# Mutating a nanobody against ferredoxin

Target, ferredoxin from Eubacteriales: MKMNRNEMEALYAFGCPNLKATVERLRMVAALAPDPVAKKLFYMFSVKLSAEGVERWYRCFYCKLRVLKNYKC

Starting nanobody, numbered sequentially along the chain: QVQLVESGGGSVQAGGSLRLSCAASGSIESLLSMGWYRQAPGKQRELVAAITLPSLTSYADFVKGRFTISRDNAKNTVYLQMNSLKPEDTAVYYCKAMKIKFDGSPTVYNYWGQGTQVTVSS

Structure prediction before any mutation:
């Protein structure tokens, strides 16, 4: 699975180590987003993360994302 | 707490251009989006353009092609370049910033500027 920069930033802003909780958060963000383009981004990303097999790597990926973000000084 | 200061409004003739600026300060590191809304007398406030996350832009149907939103992340400033202005673009333009936080359930924080008048004469 490939993520674009907006999806990576959405995951950093709203995600957590638990995949199911992250999917639920992204759907709530989609409902609250200020415009249709943003709503579509968050909703479609939640669908992407609901694909079969994502739970096998998600937690490790999320934890690495949090650590690596600190190297972008 | 986020403060927004608009500038760049004014009067121009139809066909002219203006560039609006909105500088954000305060707790700005977690802003989800910034954008521009407008309100003409007797009308509801309506979305003009927004930029979400680092680069996702959105435009209302009525302004697409004439207006361009951009952001300078180093200055925490959002711009609205308005070209080919029409008298119907006359309104107060408001900068808006939005933050969403999860502390159990989602909380939406909306921040508004004071508004800047744009007047387009025939």

All structures and outcomes described here were predicted by computation and judged at the binding interface, not measured.

1. A50K/P54Q/F102K came out far behind the starting nanobody in the prediction. The binder's Phe102, in CDR3, had packed against target Phe14, Arg25, Met28 and Val29. In CDR2, Pro54 had rested on target Asn6 and Glu9, and Ala50 had grazed Asp35. The variant had no reliable pose. Lysine is a poor substitute for a ring on a largely nonpolar patch, but any of the mutations could have been responsible. The starting nanobody remained the template.

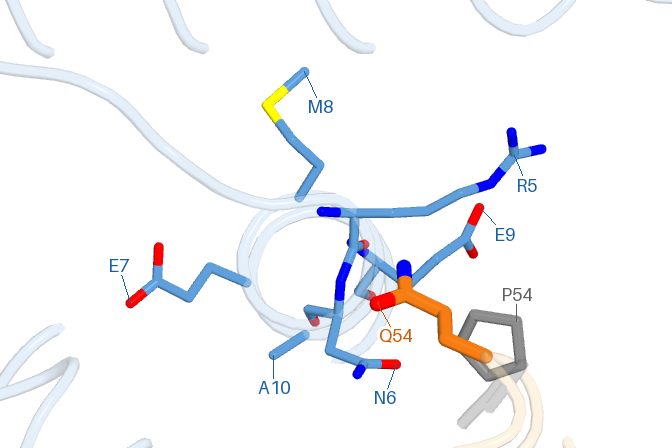
P54Q near target Asn6 and Glu9, with the variant laid onto the earlier pose and the old side chain in gray, the new in orange and target residues in blue. These views use one predicted model apiece and draw its polar contacts as dashes; the text goes by what most predictions agree on, which may be fewer bonds.

2. With T57I/M98R, the prediction put the design far behind the template. In CDR3, Met98 had packed on target Pro34, whereas Arg98 hydrogen-bonded to the backbone of target Leu32. Ile57, in CDR2, lost threonine's faint contact with target Val37. The binder's Leu53 also left target Asn6, Glu9 and Ala10 for Ala13, suggesting a shift that the new hydrogen bond did not repay.

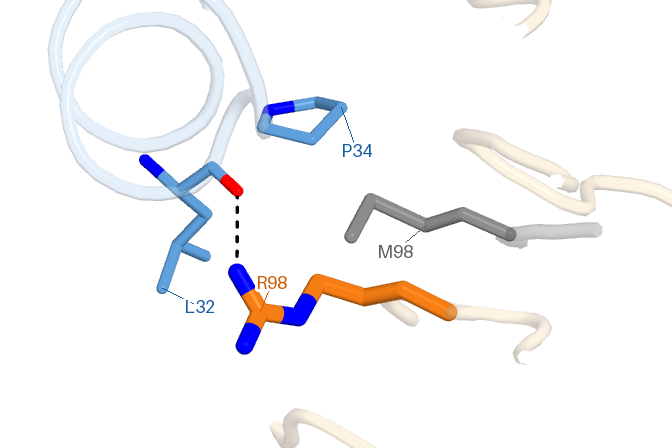
M98R beside target Leu32 and Pro34.

3. T52F also came out far behind. Thr52, in CDR2, had packed on target Ala38 and Phe42; the phenylalanine kept Ala38 but met Pro34 and Asp35 in place of Phe42. The binder's Ser58 lost target Val37, and Met98 lost Pro34. In these surroundings, the large ring apparently displaced its neighbors.

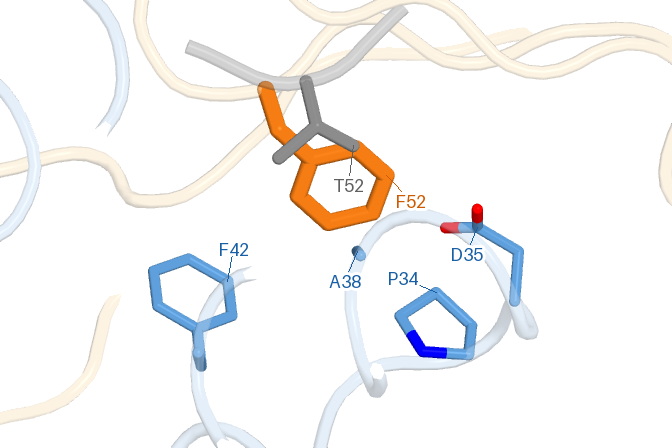
T52F among target Pro34, Asp35, Ala38 and Phe42.

4. L53A/I100K fell far behind in the prediction. Leu53, in CDR2, had spanned target Asn6, Glu9, Ala10 and Phe42, while alanine touched only Phe14. In CDR3, Ile100 had covered target Phe14 and Val29, while lysine lay against Leu32. Both mutations removed branched hydrophobic side chains from mostly nonpolar surfaces, a plausible cost, though their effects could not be separated.

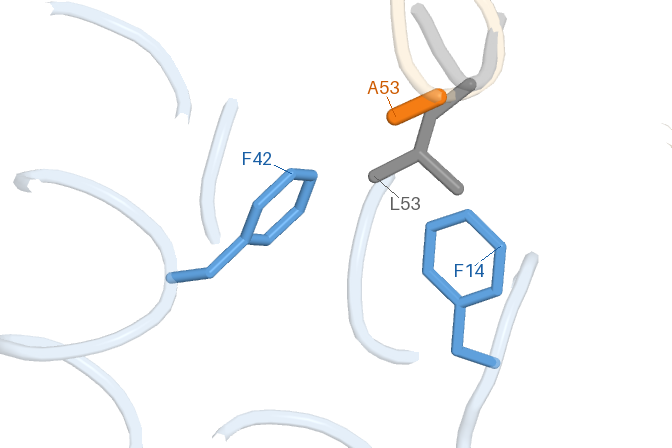
L53A near target Phe14 and Phe42, with the old binder laid onto the new pose.

5. L32D came out ahead in the prediction. The binder's Leu32, in CDR1, had packed on target Phe14 and Phe42, and aspartate kept only Phe14. Elsewhere, the binder's Leu53 gained Phe14 and framework Leu47 reached target Asp35, while several CDR2 contacts with Asn6 disappeared, including the Ser55 hydrogen bond. Aspartate is an unlikely partner for an aromatic ring, so its own contacts did not explain the gain; the resettling of CDR2 may have mattered more. This design became the template.

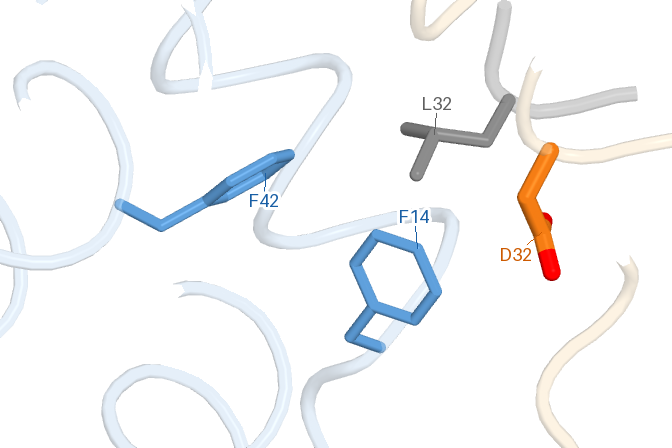
L32D beside target Phe14 and Phe42.

6. L56Y left the design far behind the new template. Leu56, in CDR2, had fitted against Val37, Ala38 and Leu41 on a target helix, but with tyrosine no dependable pose emerged. This aliphatic patch probably could not accommodate a longer, rigid side chain with a polar tip.

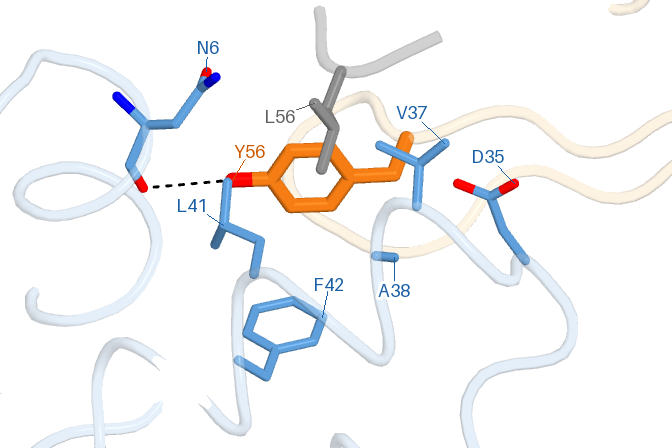
L56Y near target Val37, Ala38, Leu41 and Phe42.

7. The prediction placed L56I/K99R/P106Y behind the template. Ile56 kept leucine's contacts and added target Asn6 and Phe42. In CDR3, Tyr106 added target Leu32 to proline's contact with Met28, and position 99 had no lasting contact as either lysine or arginine. The binder's Thr52 even gained a hydrogen bond to target Asp35. These contacts did not account for the setback: touching more of the target need not mean fitting it better.

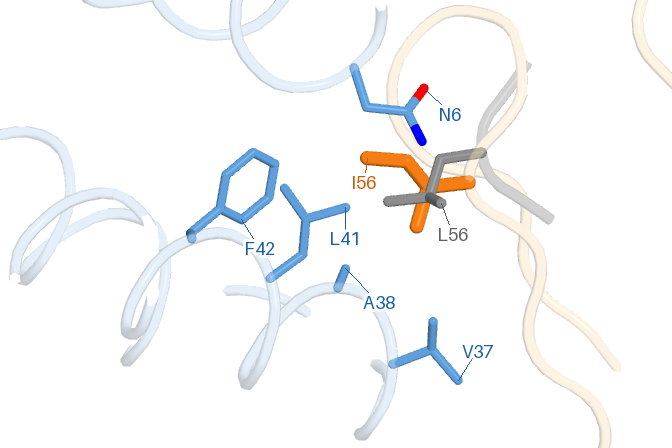
L56I among target Asn6, Val37, Ala38, Leu41 and Phe42.

8. S58N/F102M/V108I came out far behind, although each new residue kept its predecessor's partners. Asn58, in CDR2, still hydrogen-bonded to target Asp35 and packed on Val37. In CDR3, Met102 still met target Phe14, Arg25 and Val29, and Ile108 still met Leu32. However, the contacts that the binder's Leu47 and Leu53 had gained in design 5 vanished. Flexible methionine may have covered its patch less well than a flat ring, but that mutation was not tested alone.

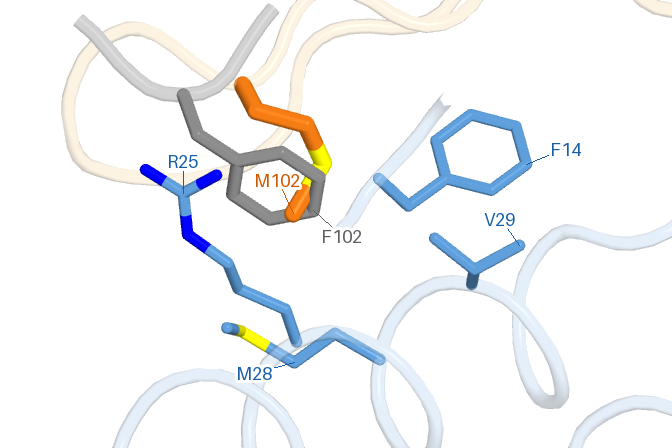
F102M against target Phe14, Arg25, Met28 and Val29.

9. I100F/P106L moved ahead of the template in the prediction. Ile100 had packed on target Val29 and Leu32, and phenylalanine held both while also reaching Phe14. Leu106 lay on target Met28, as proline had. The binder's Met98 regained target Pro34, while Val108 lost Leu32. Aromatic packing against Phe14 is an appealing explanation, although replacing proline could also have relaxed the loop. Both mutations joined L32D in the template.

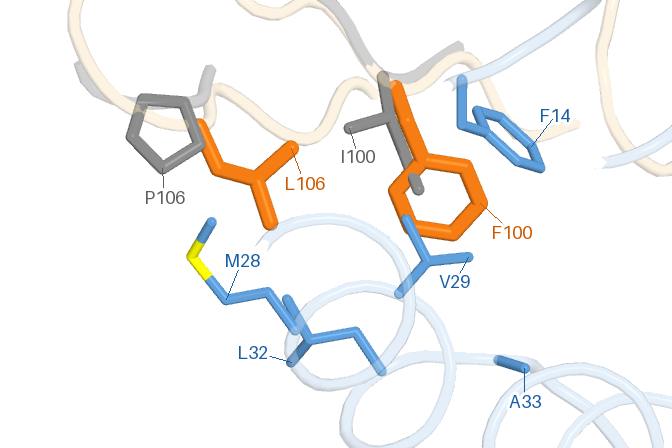
I100F/P106L near target Phe14, Met28, Val29 and Leu32.

10. T52F/L53F/T57K came out behind. Phe52 kept threonine's partners, target Ala38 and Phe42, and extended to Phe14, Val29, Ala33 and Pro34. Phe53 kept target Glu9, Ala10 and Phe42 but exchanged Phe14 for Ala13. Lys57, like threonine, only brushed target Val37. The rings suited this nonpolar surface chemically, and the contacts gave no clear reason for the loss.

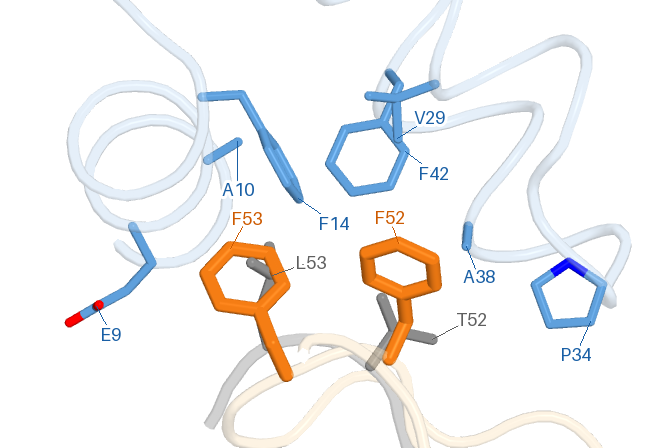
T52F/L53F among target Glu9, Ala10, Phe14, Val29, Pro34, Ala38 and Phe42.

11. On its own, M98R landed far behind in the prediction. Methionine had packed on target Pro34, and the arginine variant could not be placed with confidence. The nonpolar proline ring offers nothing to balance a positive charge, which probably made arginine costly here and may also have hurt design 2.

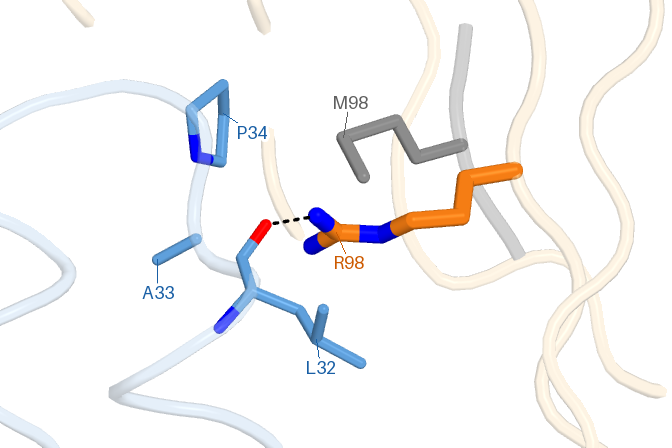
M98R near target Leu32, Ala33 and Pro34.

12. M98R/G104R likewise came out far behind. Gly104, in CDR3, had made no stable contact with the target, whereas Met98 had lain on target Pro34. Again there was no trustworthy pose. M98R had been enough to produce this result, and the second arginine did not rescue it.

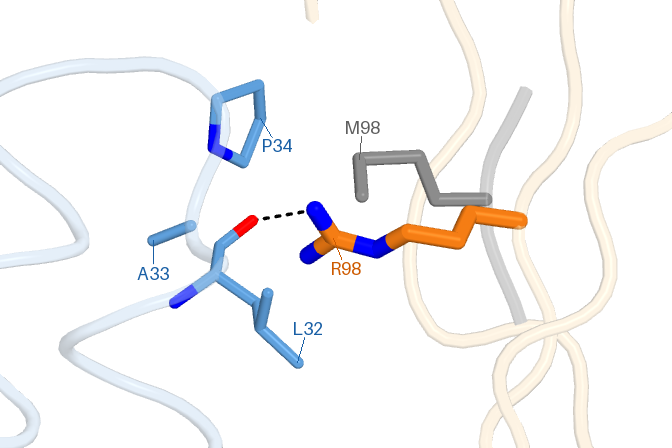
M98R, from the double mutant, beside target Leu32, Ala33 and Pro34.

13. G104R alone came out about level with the template and was not kept. Neither glycine nor arginine made a persistent contact with the target, so the position presumably faced solvent, where a charge is easily tolerated. This pointed further to M98R as the cause of the loss in design 12.

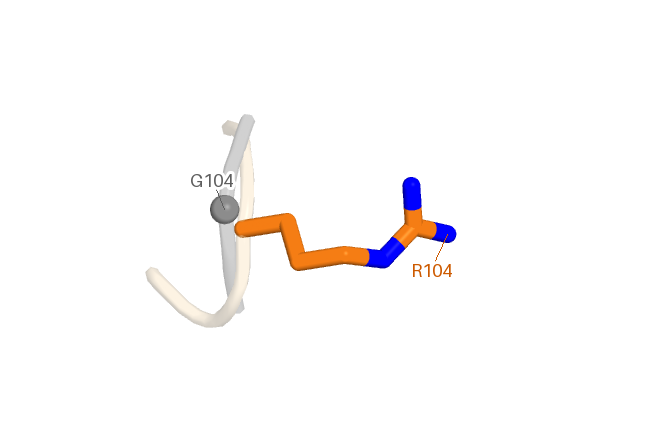
G104R, with no target residue close enough to be drawn.

14. L56Y/S58A/F102I trailed far behind in the prediction. In the template, Leu56 packed on target Asn6, Val37, Ala38 and Leu41, Ser58 hydrogen-bonded to Asp35, and Phe102 covered Phe14, Arg25, Met28 and Val29. The variant found no convincing pose. Alanine lacks serine's hydroxyl and isoleucine lacks a ring, but L56Y alone had undone the pose in design 6, so their separate costs remained unknown.

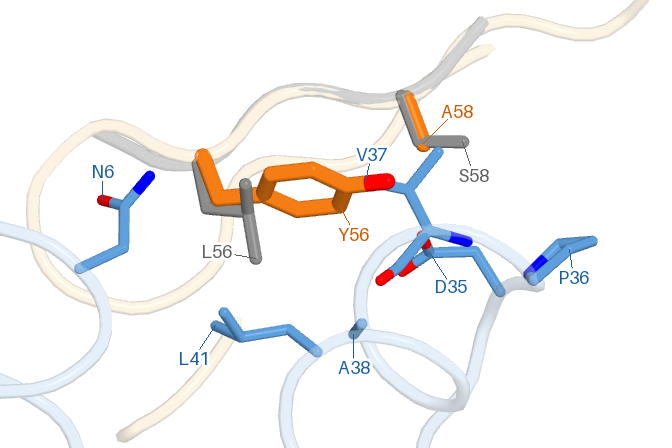
L56Y/S58A near target Asp35, Val37, Ala38 and Leu41, with the variant laid onto the earlier pose.

15. For M98R/N110A, the predicted result was again far behind. Asn110, in CDR3, had not steadily touched the target, while Met98 had packed on target Pro34. The pose was uncertain, as with M98R alone, so little could be learned about alanine at position 110.

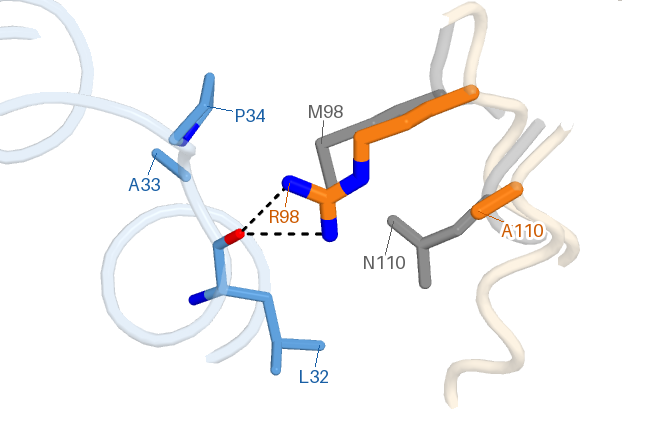
M98R/N110A near target Leu32, Ala33 and Pro34.

16. T52F, made alone on the current template, came out behind. As in design 10, the ring added target Phe14, Val29, Ala33 and Pro34 to threonine's Ala38 and Phe42. The loss was milder than in design 3, suggesting that the surrounding residues influenced how well the ring fitted, but broader contact still brought no advantage.

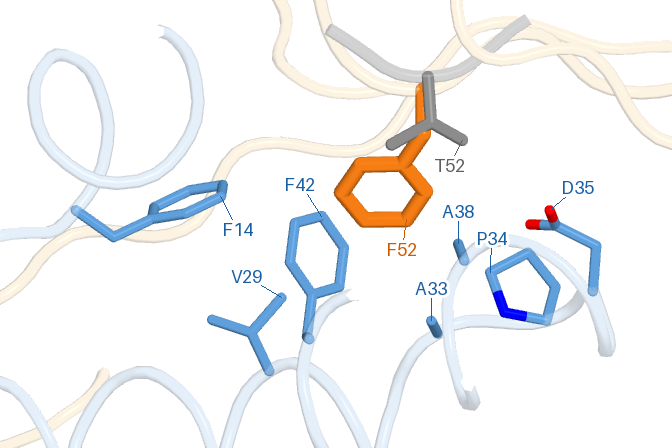
T52F among target Phe14, Val29, Ala33, Pro34, Ala38 and Phe42.

17. T52F/L53F/P54E came out ahead in the prediction. Phe52 added target Phe14 and Pro34 to threonine's contacts, without extending to Val29 or Ala33. Phe53 kept all of leucine's partners, including Phe14, and added Ala13, so both rings now met target Phe14 and Phe42. Pro54 had packed on target Glu9, and Glu54 put a like charge beside it, which would normally be unfavorable. Since the same rings had fallen behind with Pro54 and Lys57 in design 10, removing proline may have let CDR2 seat them better, though no design isolated that effect. All three mutations entered the template.

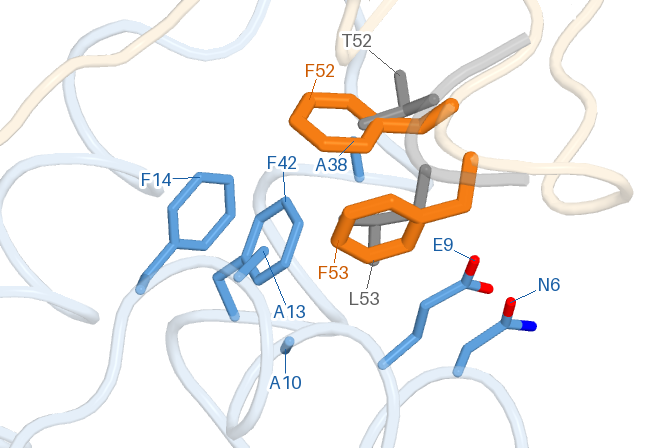
L53F/T52F among target Glu9, Ala10, Ala13, Phe14, Ala38 and Phe42.

18. F100W dropped far behind in the prediction. Tryptophan retained phenylalanine's contacts with target Phe14, Val29 and Leu32 and added Ala33. Meanwhile the binder's Phe52 lost Phe14, and Ser58 lost its hydrogen bond to target Asp35. The larger ring system probably overfilled the site and pushed CDR2 out of position.

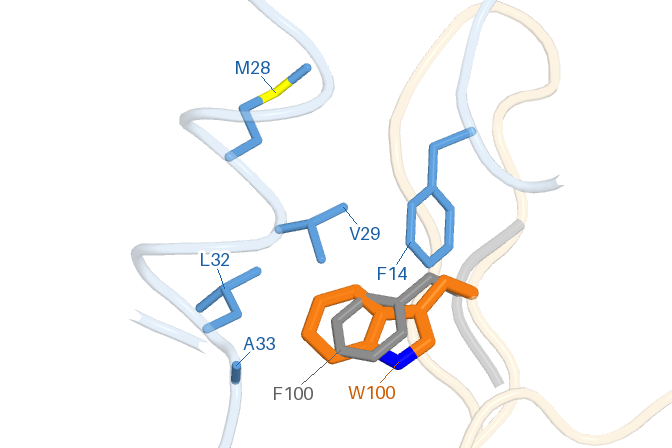
F100W near target Phe14, Val29, Leu32 and Ala33.

The best overall was design 17, carrying L32D/T52F/L53F/P54E/I100F/P106L. It came out far ahead of the starting nanobody in the prediction, with a confidently modelled interface.

Final sequence: QVQLVESGGGSVQAGGSLRLSCAASGSIESLDSMGWYRQAPGKQRELVAAIFFESLTSYADFVKGRFTISRDNAKNTVYLQMNSLKPEDTAVYYCKAMKFKFDGSLTVYNYWGQGTQVTVSS

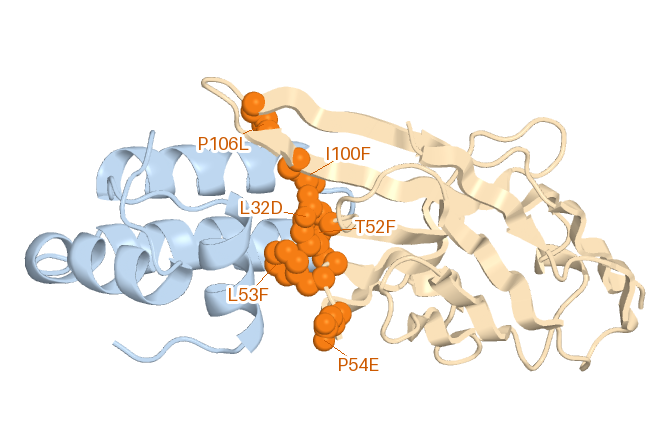
The final complex, with the target in pale blue, the binder in pale orange and the side chains that differ from the start as orange spheres.

For this target, the predictions favored close-fitting hydrophobic cover around its Phe14 and Phe42. The binder supplied this with phenylalanines at 52 and 53 in CDR2 and at 100 and 102 in CDR3, the latter pair also covering target Val29. The CDR2 rings were favored only in the design that also replaced Pro54 with glutamate. Around this core, the predictions supported leucine at 56 against target Val37, Ala38 and Leu41, and methionine at 98 against Pro34. The best design also had Leu106 on target Met28 and a small hydrogen-bond donor, Ser58, facing target Asp35, though neither was tested alone. Aspartate was preferred to leucine at binder position 32, for reasons that remained unclear.

The predictions argued against arginine at 98, tyrosine at 56, tryptophan at 100 and phenylalanine at 52 on its own. Every design that replaced Phe102 or put lysine at 100 also fell far behind, although each carried other mutations. Added bulk was favored only where the neighboring contacts largely survived it.